# Mutational variants of a minibinder against a Chengkuizengella NUDIX domain-containing protein

Target, a NUDIX domain-containing protein from Chengkuizengella: MDKFEKIFGEKKTDQTYTDRPSVYAIIFNETKDQIMIVQSLKTGNYFLPGGGMEDKETKEQCLHREALEELGCKIEIGKYIGSAGNYFYSPTYDTYYFMIGYFYFARIIEKVQESTEPGETYGWMQTSEAMKDLIHAHHKWALEKAWEDQNGNDCFT

Starting binder, 67 residues: QEEDFPDEADIMELKKLLSKGEMVPGRLIKAMREKGIDVSIEMLRNKESFKEFLALARKYFEEKKNA

The site comprised strands and loops of the target, chiefly around Gln39–Tyr46 and Glu114–Trp124, together with the helical Glu129. All structures and binding effects described here were inferred by computation, not observed. Each variant was built on, and compared with, the best design up to that point, called the working design. Residues belong to the binder unless assigned to the target.

## 1. E22L + P25V

Predicted binding was reduced. Loop residue Glu22 had hydrogen-bonded to target Trp124, and Pro25 in helix 2 had rested against target Gln39 and Thr121. The variant could not be placed reliably on the target, so its contacts were unknown.

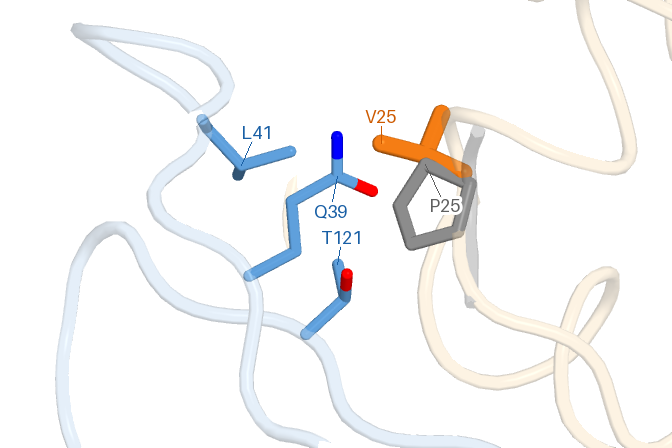
P25V near target Gln39, Leu41 and Thr121, with the old side chain gray, the new one orange and target residues blue. Only one of the repeated predictions is pictured each time, with dashes for its possible hydrogen bonds; the text goes by what most predictions agree on, which may be fewer bonds.

## 2. M23Y + F50W

Computed binding went down sharply. Met23 had only grazed target Tyr122–Trp124, and Phe50 in helix 4 target Leu41. The larger side chains may have disturbed the binder's own packing, but no dependable complex emerged to explain the result.

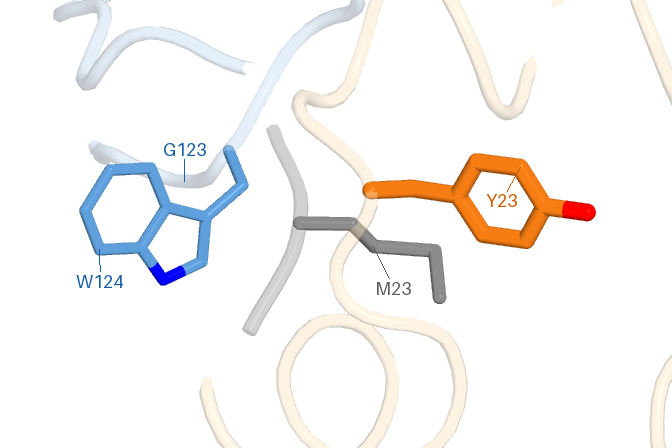
M23Y beside target Gly123 and Trp124.

## 3. I11K + K15L

This variant was expected to be a much weaker binder, and its placement was uncertain. In helix 1, Ile11 had lain against target Leu41, while Lys15 had hydrogen-bonded to target Ser115 and the backbone of Glu117 and Glu120. Swapping their character probably mismatched both surfaces, since a leucine side chain donates no hydrogen bonds and lysine brings charge to a nonpolar contact.

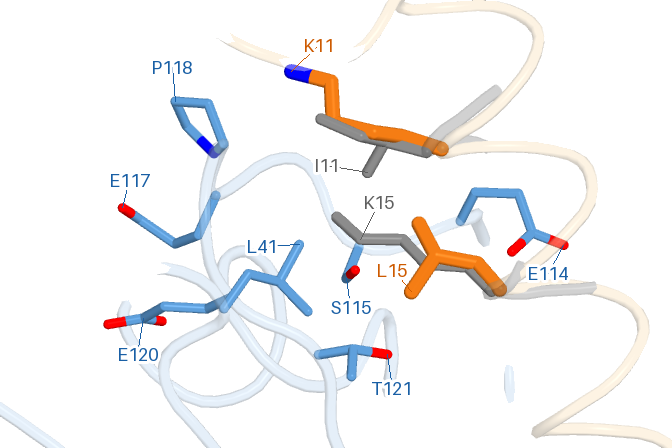
K15L and I11K, laid onto the earlier design's pose, with target Leu41, Glu114, Ser115, Glu117, Pro118, Glu120 and Thr121.

## 4. S19D + K30V

The pair was predicted to be deleterious, and the binding mode was unresolved. Loop residue Ser19 had been marginally in contact with target Lys111 and Tyr122. Lys30 in helix 2 had formed a salt bridge with target Glu129, which valine cannot make, a plausible but unisolated cause.

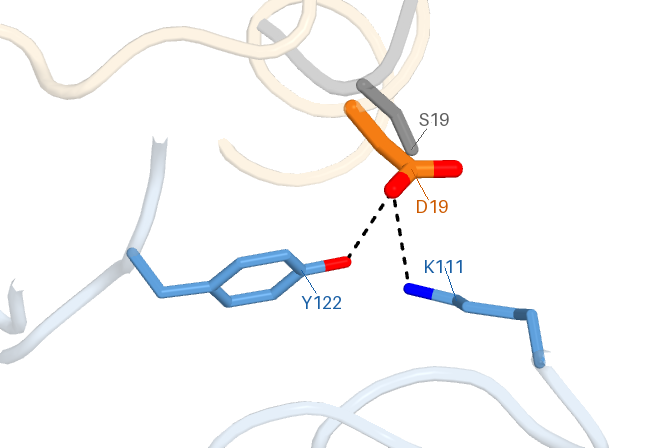
S19D near target Lys111 and Tyr122.

## 5. P25V + I41Q

Predicted binding was improved. Val25 made backbone hydrogen bonds to target Gln39 and Thr121 and packed against target Leu41; unlike proline, valine has a backbone NH to donate. In helix 3, Gln41 retained isoleucine's contact with target Gly44 and added a hydrogen bond to the backbone of target Leu41. Met12 and Lys15 each lost some packing.

P25V had also appeared in variant 1, so it did not guarantee a gain. Both mutations entered the working design.

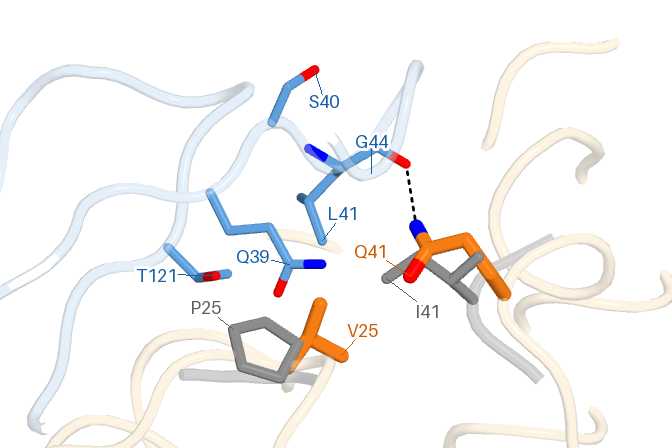
P25V and I41Q with target Gln39, Ser40, Leu41, Gly44 and Thr121.

## 6. S19G + V24P

Computed binding went up substantially, although Gly19 gave up the hydrogen bond that serine had been making to target Tyr122. Pro24 kept valine's packing against target Tyr46, Tyr122 and Gly123, but not Ile37 or Gln39. Met12 and Lys15 now lay against target Glu114, while Glu22 retained only its backbone pairing with target Trp124.

The contacts alone did not explain the gain. Glycine may have eased a turn, or proline stiffened the loop. Both were carried forward.

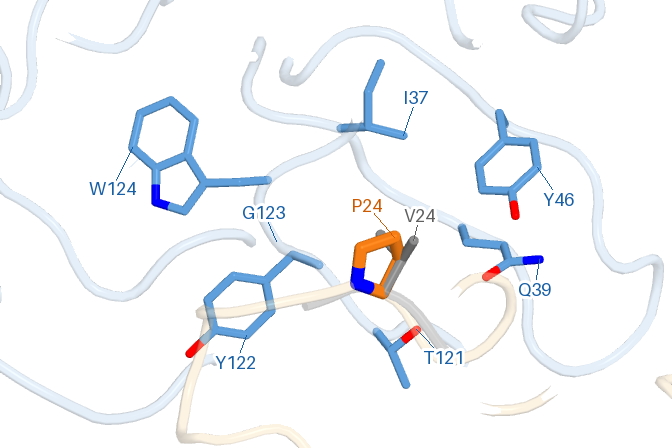
V24P with target Ile37, Gln39, Tyr46 and Thr121–Trp124.

## 7. F5Y + K20E

Predicted binding was essentially unchanged. Tyr5, in the N-terminal loop, only brushed target Gly119, against which phenylalanine had packed. Glu20 replaced a loosely contacting lysine and put like charge near target Glu114, which lost its packing with Met12 and Lys15. These apparent drawbacks had little net effect, and the working design was retained.

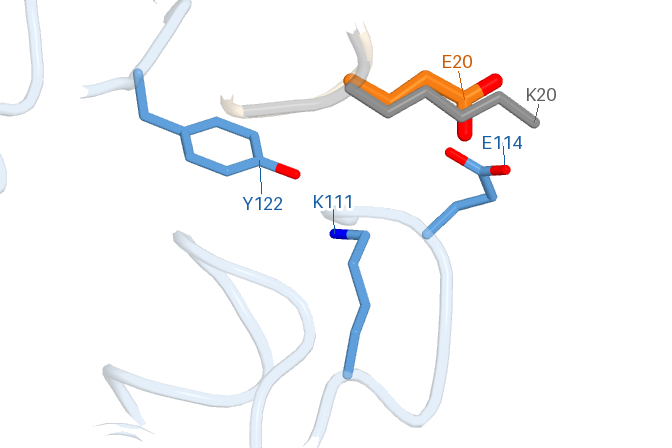
K20E near target Lys111, Glu114 and Tyr122.

## 8. K20L + G21L

The combination was predicted to be strongly deleterious. Both loop positions had touched the target lightly, and neither leucine made a persistent contact. Met12 and Lys15 no longer packed against target Glu114. The loop may have needed a backbone shape accessible to glycine at position 21.

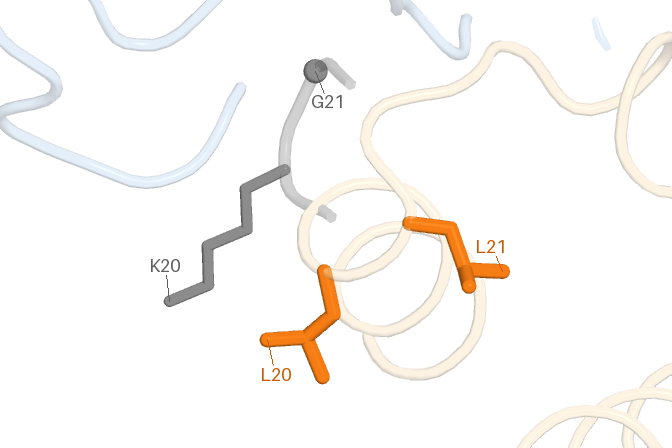
G21L and K20L, with the old binder laid onto the new pose and no target residue close enough to be drawn.

## 9. E22L + Q41Y

A much weaker binder was expected. Leu22 lost the backbone pairing with target Trp124, and Arg27 its hydrogen bond to that residue. Tyr41 bonded to the backbone of target Ser40 and Leu41 but lacked glutamine's bond to target Gln39, and Leu44 came away from target Leu41. Either mutation could have been responsible.

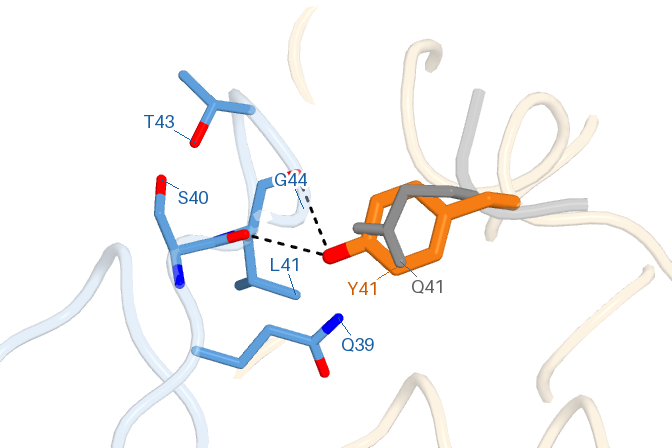
Q41Y with target Gln39, Ser40, Leu41, Thr43 and Gly44.

## 10. K20Y + R45Y

These mutations were predicted to be neutral and were not kept. Tyr20 gained packing against target Glu114. In helix 3, Tyr45 still lay along target Lys42 but lacked arginine's hydrogen bond to its backbone. Ile11, Met12 and Gln41 also lost contacts, so gains and losses may have cancelled.

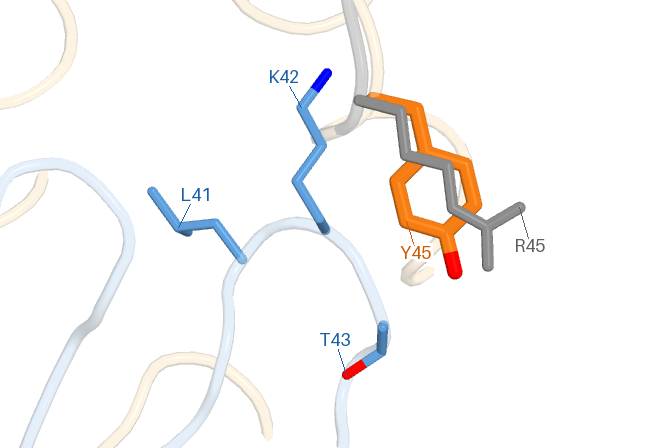
R45Y beside target Leu41, Lys42 and Thr43.

## 11. G21A + G26S

Predicted binding was greatly reduced. Ser26 in helix 2 preserved glycine's backbone bond to target Gln39 and added hydrogen bonds to target Gln39 and Tyr46. However, Ala21 made no lasting contact, and Ile11, Met12 and Lys15 lost packing. Variant 8 had also replaced Gly21, which suggested a need for glycine there, although crowding at position 26 remained possible.

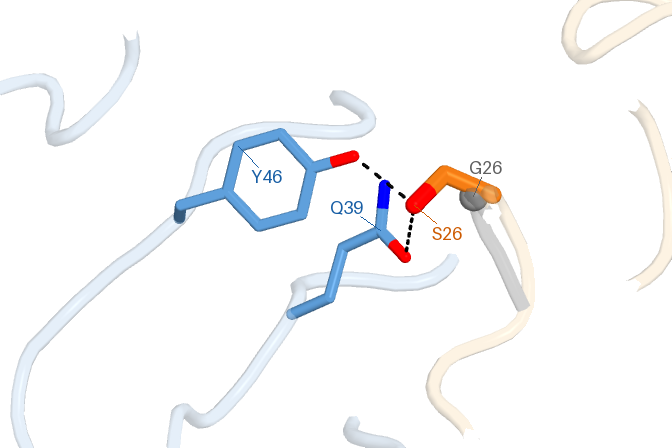
G26S with target Gln39 and Tyr46.

## 12. F5L + I11L

Computed binding fell steeply. Leu5 did not maintain phenylalanine's contact with target Gly119, and Leu11 reached target Pro118 but no longer Leu41. Lys20 gained a salt bridge with target Glu114, while Lys15, Pro24 and Gln41 lost contacts. A flat ring may cover the exposed backbone at target Gly119 better than a branched side chain.

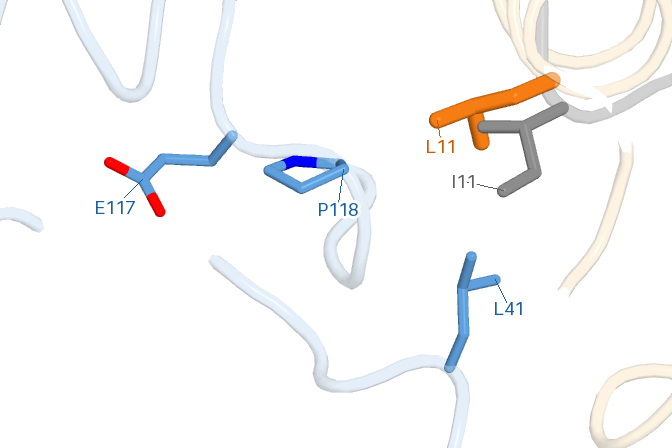
I11L near target Leu41, Glu117 and Pro118.

## 13. K15R + Q41Y

This pair was predicted to be highly deleterious. Arg15 kept lysine's bonds to the backbone of target Ser115 and Glu117 and added one to Glu120, but lost the packing against target Glu114. Tyr41 bonded to the target's backbone at Ser40, Leu41 and Gly44, yet again lacked the bond to target Gln39. Leu44 and Arg45 lost their packing against target Leu41 and Lys42, suggesting that the ring displaced helix 3.

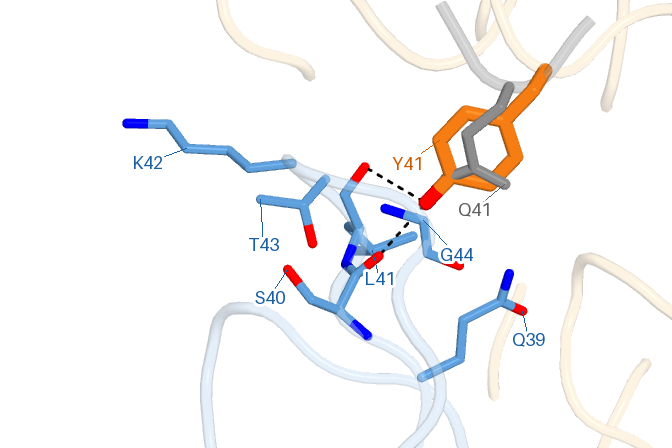
Q41Y with target Gln39–Gly44.

## 14. K15R + Q41F

Predicted binding was reduced. Arg15 bonded as in variant 13, while Phe41 packed against target Leu41, Thr43 and Gly44 without glutamine's hydrogen bonds. Leu44 and Arg45 again lost their packing. The two variants differed only at position 41, so tyrosine was less favorable than phenylalanine here despite its additional hydrogen bonds.

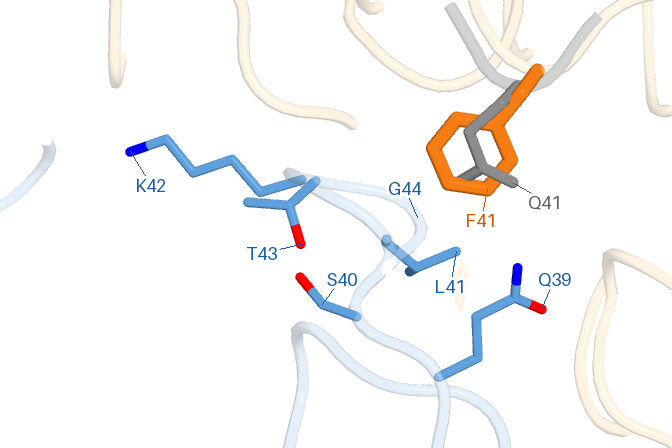
Q41F with target Gln39–Gly44.

## 15. L18R + L44N

Computed binding went down markedly, and no trustworthy arrangement of the complex was obtained. Leu18 in helix 1 had packed against target Thr121, and Leu44 in helix 3 against target Leu41. Charged or polar replacements probably suited these hydrophobic contacts poorly, and may also have loosened the binder's fold.

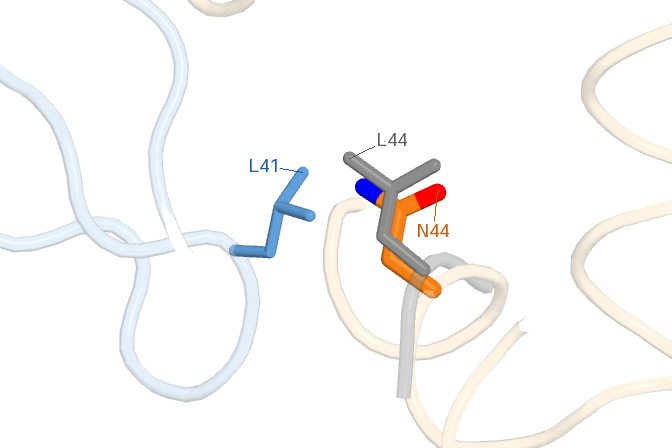
L44N, laid onto the earlier design's pose, beside target Leu41.

## 16. K15R + K20W

The variant was expected to be a stronger binder. Arg15 preserved the bonds to the backbone of target Ser115 and Glu117, and added a salt bridge with target Glu114 and further bonding and packing with Ser115. Trp20 lay against target Glu114, which lysine had only skimmed, while Ile11 lost contact with target Leu41.

Arginine's guanidinium group can engage several oxygens at once, which suits this acidic loop. The salt bridge was absent in variants 13 and 14, so Trp20 may have helped to position it. Both mutations joined the working design.

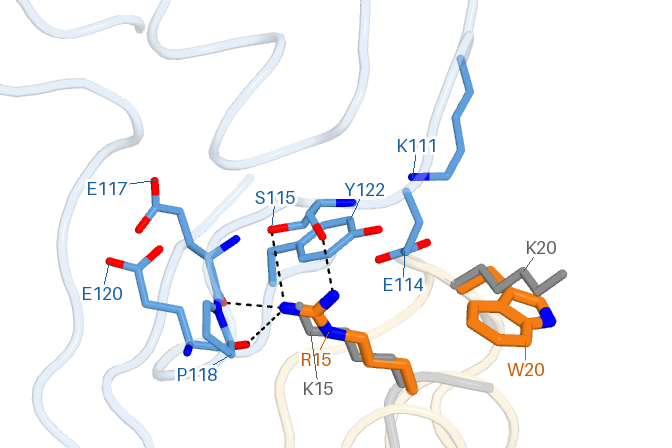
K15R and K20W with target Lys111, Glu114, Ser115, Glu117, Pro118, Glu120 and Tyr122.

## 17. F5W + I11L

Predicted binding was about the same, and the mutations were not adopted. Trp5 kept the contact with target Gly119 and exchanged target Pro118 for Leu41. Leu11 largely lost isoleucine's packing against target Pro118. Since I11L was tolerated here, F5L seemed the likelier liability in variant 12, although the backgrounds differed.

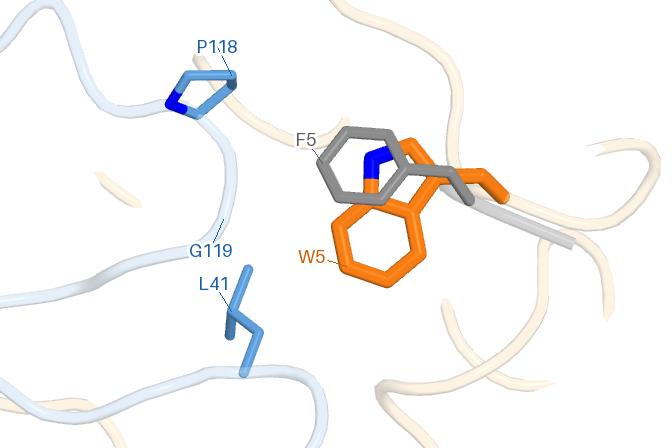
F5W with target Leu41, Pro118 and Gly119.

## Final design and interface requirements

Variant 16 was the best overall. It carried K15R + S19G + K20W + V24P + P25V + I41Q, had a confidently modelled interface, and was expected to be a much stronger binder than the starting design.

Final sequence: QEEDFPDEADIMELRKLLGWGEMPVGRLIKAMREKGIDVSQEMLRNKESFKEFLALARKYFEEKKNA

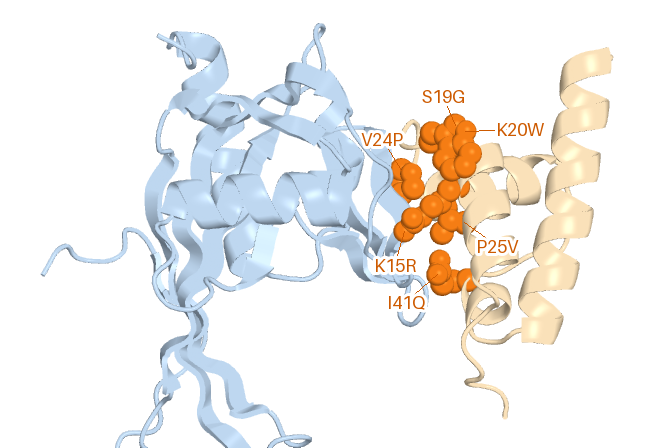
The final complex, with the target pale blue, the binder pale orange and side chains that differ from the start as orange spheres.

Because mutations came in pairs, individual preferences remained inferences. At the target's Glu114–Gly119 loop, the predictions favored a cationic hydrogen-bond donor at position 15, best as arginine alongside Trp20, and an aromatic ring at position 5. At the center, they favored Gly19, Gly21 and Pro24 in a loop that paired the Glu22 backbone with target Trp124, followed by Val25 and Gly26 offering backbone bonds to target Gln39. Gln41 suited the target's Gln39–Gly44 segment, with hydrophobic Leu18 and Leu44 against target Thr121 and Leu41, and cationic Lys30 opposite target Glu129.

The predictions disfavored variants with aromatic residues at position 41, leucine at 22, replacements for either Gly21 or Gly26, or polar residues at hydrophobic contacts. Extra hydrogen bonds did not reliably improve computed binding when neighboring packing was lost.